Biochemist: The target is a DUF393 domain-containing protein from Spartinivicinus: MDKIIIYYDAVCPSCQRDQQWFNHVIDKNKIEWCDINENKEALLKAGINPKEALTSLHIQLADGAIVNDIDAYIALLKLSPWLRVIAWVMNFKMIKHYLHIIYQKSVHERLKKSNRLP

The starting nanobody is: QVQLQESGGGLVQAGDSLRLSCAASGRTISTYVVGWFRQAPGKEREFVAGIGRSGKYKHYADFVKGRFTISRDNVKNTVYLQMNSLKPEDTAVYYCAAERYFGGDWDEEDFDYWGQGTQVTVSS

Predicted complex (target, then binder):
């Protein structure tokens, strides 16, 4: 059972759009989706803080390791032969840092609009 | 970022054992999944064995299962491949490779860092 588990917010519209896109571009046999709103015990068993699961994407890699933020997106994109070049570019240290900053600003605005800022 | 160097290859007779080492430098190997691959003359490189970050997740190619054991020592920054009951068809250059974003497949295209390889030759 060598699947990546993706911990996502099923009530967030942008997260639902992302899920649909990933299902279209990645082999569904390699991934499993876990809604953080219905699976708090699964998050805690994996060692993921439920509040942090709202502020960045968390996934469990096939060997059991947890990654989040831009690292999670890199791992998912590597599952597609066509998109792995993009993942390779994103993995450069300076590019990853810039993407992290943009990603965190986007998450902050999304949570602000929905009144879920901590 | 991580640099890998294989060692422990050589010429042995059928039935003998060898232990290959994959030493990492530049960065600790502890954050990487490591795989061993081999390439015989005139053939494509093929997966041999792989090991997850903690050492608990291991996978072996069907043809080497039971004869080879993969292990890691994150303190020594090294991954090992113990090869027992060697056969002439095991003759190949053996490479270690590392990646961080393991997706469950042992495809060589997923591995970002590669060693230079060590020759293993098994005479009949």
């Amino acid at each position: 059972m060598d699947k990546i588990i993706i911990y996502y917010d099923a009530v967030c519209p942008s997260c639902q759009r992302d899920q649909q896109w990933f299902n279209h571009v990645i082999d569904k046999n390699k991934i499993e989706w876990c809604d953080i709103n219905e699976n708090k015990e699964a998050l805690l068993k994996a060692g993921i803080n439920p509040k942090e699961a709202l502020t960045s994407l968390h996934i469990q890699l096939a060997d059991g390791a947890i990654v989040n933020d831009i690292d999670a997106y890199i791992a998912l994109l590597k599952l597609s032969p066509w998109l792995r070049v993009i993942a390779w570019v994103m993995n450069f240290k300076m590019i990853k840092h810039y993407l992290h900053i943009i990603y965190q600003k986007s998450v902050h605005e999304r949570l602000k609009k929905s009144n879920r800022l901590p | 970022q991580v640099q890998l160097q294989e060692s422990g290859g050589g010429l042995v007779q059928a039935g003998d054992s060898l232990r290959l080492s994959c030493a990492a430098s530049g960065r600790t190997i502890s954050t990487y999944v490591v795989g061993w691959f081999r390439q015989a003359p005139g053939k494509e490189r093929e997966f041999v064995a792989g090991i997850g970050r903690s050492g608990k997740y291991k996978h072996y190619a069907d043809f080497v299962k039971g004869r080879f054991t993969i292990s890691r020592d994150n303190v020594k920054n090294t991954v090992y491949l113990q090869m027992n009951s060697l056969k002439p068809e095991d003759t190949a250059v053996y490479y270690c490779a590392a990646e961080r974003y393991f997706g469950g497949d042992w495809d060589e295209e997923d591995f970002d860092y590669w060693g230079q390889g060590t020759q293993v030759t098994v005479s009949s």

Structural biologist: All structures and binding outcomes here are computational estimates, not measurements.

Biochemist: What happens on changing the binder's glycine 104 to asparagine, in CDR3?

Structural biologist: Predicted affinity is far lower. Gly104 only grazes the target's Asp2 and Ala62, and with asparagine the binder cannot be placed reliably. The loop may need glycine's small size or backbone freedom.

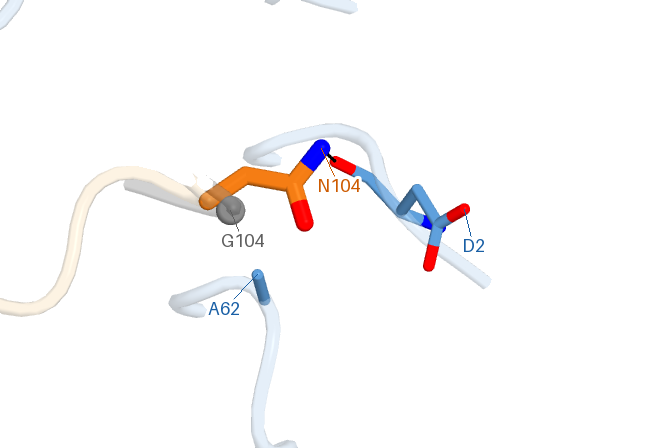
Glycine 104 to asparagine, with the old residue gray, the new one orange, and target Asp2 and Ala62 blue. Only one of the repeated predictions is pictured each time, with dashes for its possible hydrogen bonds; the description keeps to bonds found in a majority of the models.

Biochemist: And arginine 53 to proline, in CDR2?

Structural biologist: That is predicted to impair binding severely. Arg53 makes a salt bridge and a backbone hydrogen bond with target Asp63, and rests against Ala65. Proline yields no convincing complex, perhaps because it both removes the charge and constrains the backbone.

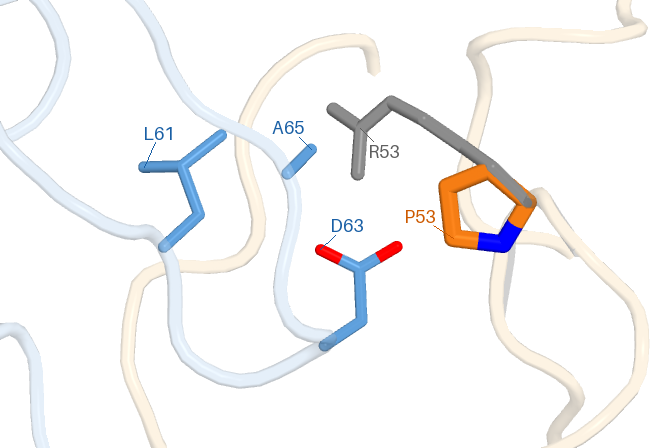
Arginine 53 to proline, overlaid on the earlier pose, with target Leu61, Asp63 and Ala65.

Biochemist: What about phenylalanine 102 to arginine, in CDR3?

Structural biologist: Predicted affinity drops sharply. Phe102 lies against target Ala62 and Asp63, with a hydrogen bond between its backbone and Ala62's. The candidate has no dependable binding arrangement, suggesting that a flexible, charged chain cannot replace this ring.

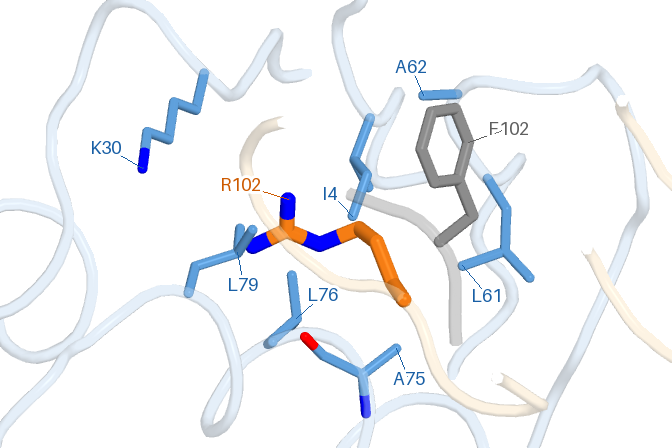
Phenylalanine 102 to arginine, overlaid on the earlier pose, with target residues including Ile4, Ala62 and Leu79.

Biochemist: How does aspartate 110 to tryptophan fare, further along CDR3?

Structural biologist: It is predicted to improve binding, making this the best design so far. Asp110 has a salt bridge to target Arg84 and a backbone hydrogen bond to Lys78. Tryptophan trades these for contact with the target's Lys78, Leu79, Pro81 and Arg84. Its ring probably benefits from covering nonpolar surface, which includes the stems of lysine and arginine.

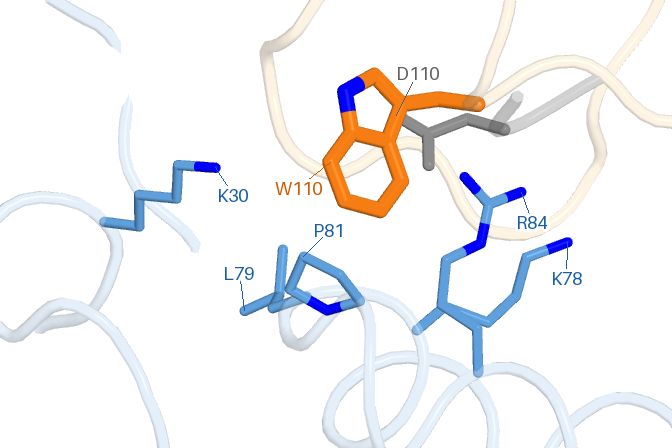
Aspartate 110 to tryptophan, with target Lys78, Leu79, Pro81 and Arg84.

Biochemist: Keeping Trp110, what does arginine 100 to tryptophan do in CDR3?

Structural biologist: Predicted affinity is lower. Arg100 forms a salt bridge with target Asp71, though it sits near the like charge of Lys96. Tryptophan simply leans on Asp71, and a bulky ring may suit this charged patch poorly.

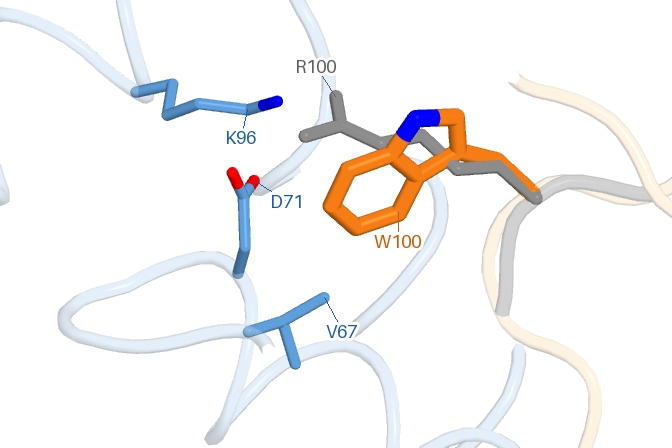
Arginine 100 to tryptophan, with target Val67, Asp71 and Lys96.

Biochemist: And arginine 100 to glutamate?

Structural biologist: Predicted binding is essentially unchanged, so arginine stays. Glutamate gives up the bridge to target Asp71, but removes the repulsion with Lys96 and hydrogen-bonds to Asn91. Those effects may cancel.

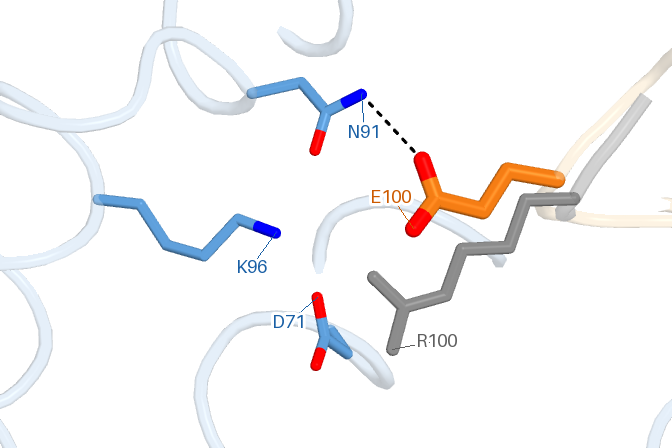
Arginine 100 to glutamate, with target Asp71, Asn91 and Lys96.

Biochemist: What comes of aspartate 112 to tryptophan, also in CDR3?

Structural biologist: Predicted affinity is higher, and the edit is kept. A salt bridge to target Lys78 gives way to contact with Ile74, Lys78, Ala87, Trp88 and Asn91, a helical surface whose nonpolar parts plausibly suit a broad ring. Binder Trp110 gains a backbone hydrogen bond to Lys78 and binder Tyr113 a hydrogen bond to Asn91, while binder Tyr101 loses its contact with Lys78.

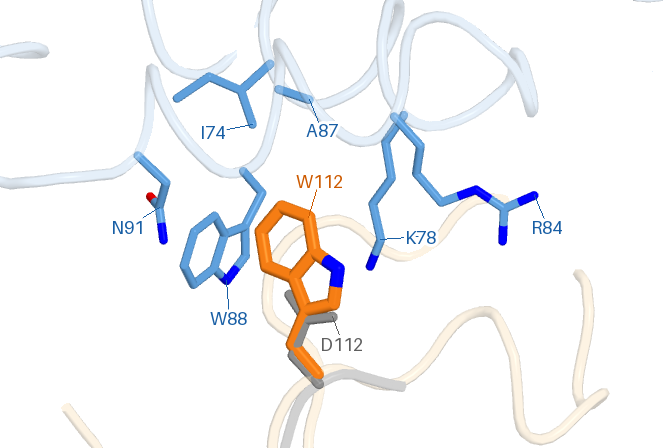
Aspartate 112 to tryptophan, with target Ile74, Lys78, Ala87, Trp88 and Asn91.

Biochemist: With both tryptophans in place, what about phenylalanine 102 to tyrosine?

Structural biologist: The edit is predicted to impair binding. Tyrosine keeps the backbone hydrogen bond to target Ala62 and still touches Ala62 and Asp63. Binder Tyr101 no longer rests against target Asn91, but the contacts do not clearly explain the result.

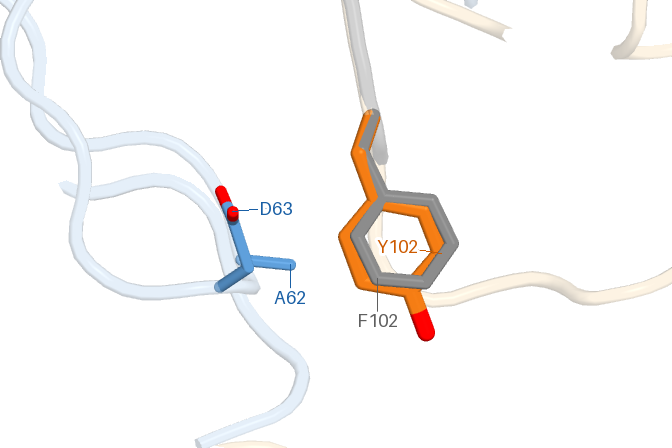
Phenylalanine 102 to tyrosine, with target Ala62 and Asp63.

Biochemist: How about glutamate 99 to serine, early in CDR3?

Structural biologist: This candidate's predicted affinity is far lower. Glu99 lies alongside target Lys78 and forms a salt bridge with it, whereas serine leaves the binder's placement uncertain. It is probably too short, and lacks the charge, to hold that lysine.

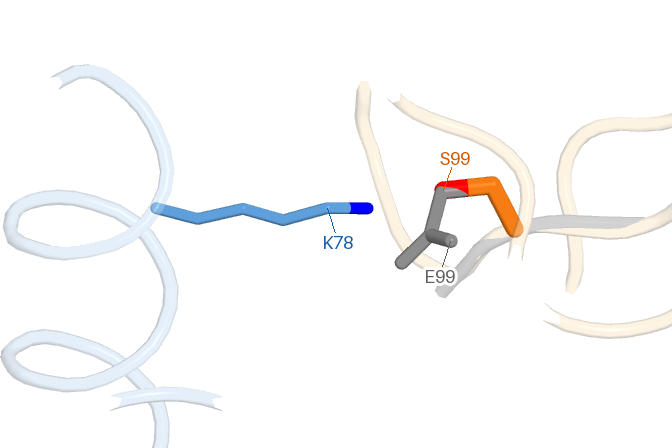
Glutamate 99 to serine, overlaid on the earlier pose, with target Lys78.

Biochemist: And glycine 103 to asparagine, in the same loop?

Structural biologist: That is predicted to improve binding, so Asn103 joins the tryptophans in the best design so far. Glycine only brushes target Asp2, Ile4, Ala62 and Leu79, while asparagine settles against Ile4 and Leu79. It may fill spare room there, although binder Tyr101 stops leaning on target Asn91.

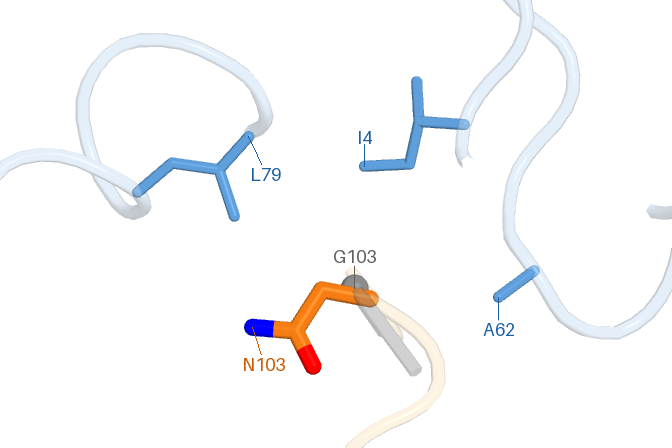
Glycine 103 to asparagine, with target Ile4, Ala62 and Leu79.

Biochemist: What does threonine 28 to serine do, over in CDR1?

Structural biologist: Predicted affinity stays about level, and threonine is retained. Neither residue makes lasting contact with the target, so the lost methyl group probably matters little.

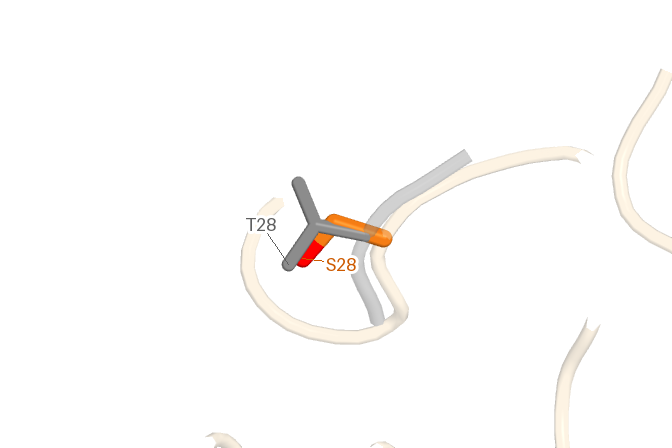
Threonine 28 to serine, with no target residue near enough to show.

Biochemist: Back in CDR3, what about tryptophan 112 to valine?

Structural biologist: Predicted affinity falls. Trp112 spans target Lys78, Ala87, Trp88 and Asn91, but valine scarcely reaches Lys78. The hydrogen bonds from binder Trp110 and Tyr113 also disappear, though binder Tyr101 regains contact with Lys78. Valine seems too small for this surface.

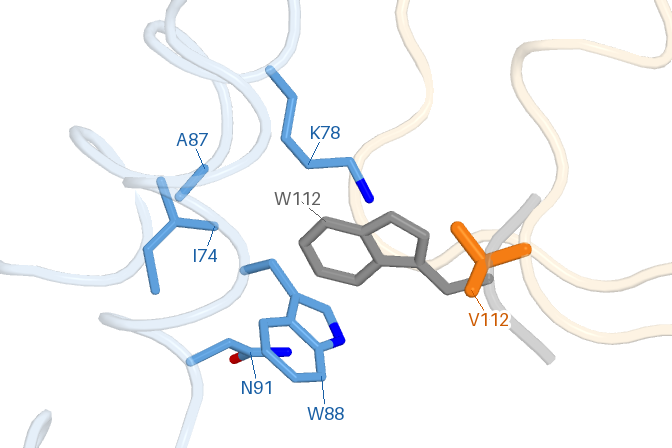
Tryptophan 112 to valine, with target Ile74, Lys78, Ala87, Trp88 and Asn91.

Biochemist: And next door, tyrosine 113 to arginine?

Structural biologist: There is no appreciable change in predicted binding, so tyrosine stays. Arginine loses the hydrogen bond to target Asn91 and finds no stable partner, while binder Tyr101 comes to rest against Asn91. That bond from Tyr113 appears dispensable.

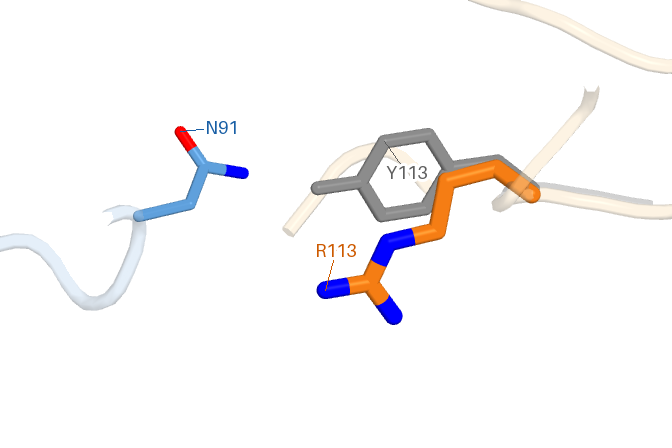
Tyrosine 113 to arginine, with target Asn91.

Biochemist: How does tryptophan 112 to isoleucine compare with the best design so far?

Structural biologist: It is predicted to impair binding. As with valine, broad contact shrinks to a glancing touch on target Lys78, binder Trp110 and Tyr113 lose their hydrogen bonds, and binder Tyr101 returns to Lys78. Hydrophobicity alone seems insufficient without the ring's reach.

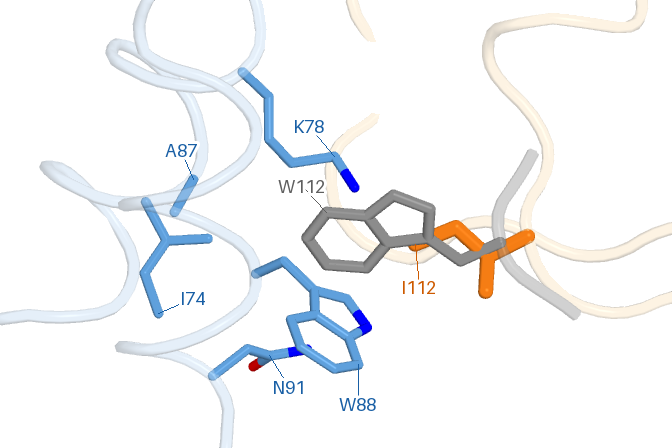
Tryptophan 112 to isoleucine, with target Ile74, Lys78, Ala87, Trp88 and Asn91.

Biochemist: What about arginine 53 to tryptophan, in CDR2?

Structural biologist: Predicted affinity is lower. Tryptophan preserves the backbone hydrogen bond to target Asp63 and lies against Asp63 and Ala65, but cannot form the salt bridge. Together with the proline candidate, this suggests that the positive charge matters here.

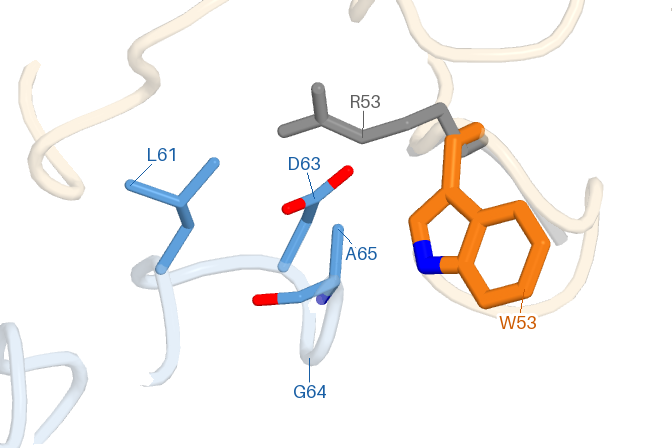
Arginine 53 to tryptophan, with target Leu61, Asp63, Gly64 and Ala65.

Biochemist: Which design comes out best overall?

Structural biologist: The one combining aspartate 110 to tryptophan, aspartate 112 to tryptophan and glycine 103 to asparagine. Its predicted affinity is far higher than the starting nanobody's, though confidence in the modelled interface is moderate.

Its sequence is: QVQLQESGGGLVQAGDSLRLSCAASGRTISTYVVGWFRQAPGKEREFVAGIGRSGKYKHYADFVKGRFTISRDNVKNTVYLQMNSLKPEDTAVYYCAAERYFNGDWDEEWFWYWGQGTQVTVSS

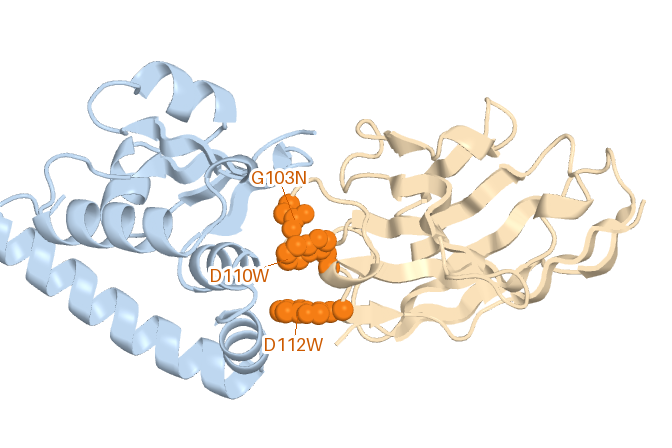
The final complex, with the target pale blue, the binder pale orange and the changed side chains as orange spheres.

Biochemist: So what does this target want from a binder?

Structural biologist: The predictions favor an interface carried mainly by CDR3. Large aromatic side chains at binder positions 110 and 112 cover the target's helical surface around Lys78, Leu79, Ala87 and Trp88, and asparagine at 103 reaches target Ile4 and Leu79.

They also favor keeping the binder's negative Glu99 opposite target Lys78 and its positive Arg53 opposite target Asp63, along with phenylalanine at 102 and glycine at 104. Binder Tyr101 hydrogen-bonds to target Asp71, Asn91 and Lys96, and binder Asp105 and Glu109 pair with target Lys30 and Arg84 respectively, though no candidate tests their importance.

Glutamate at 100, serine at 28 and arginine at 113 appear tolerated. The predictions argue against removing the charges at 53 and 99, shrinking 112 to an aliphatic residue, or placing tryptophan at 100, arginine or tyrosine at 102, or asparagine at 104.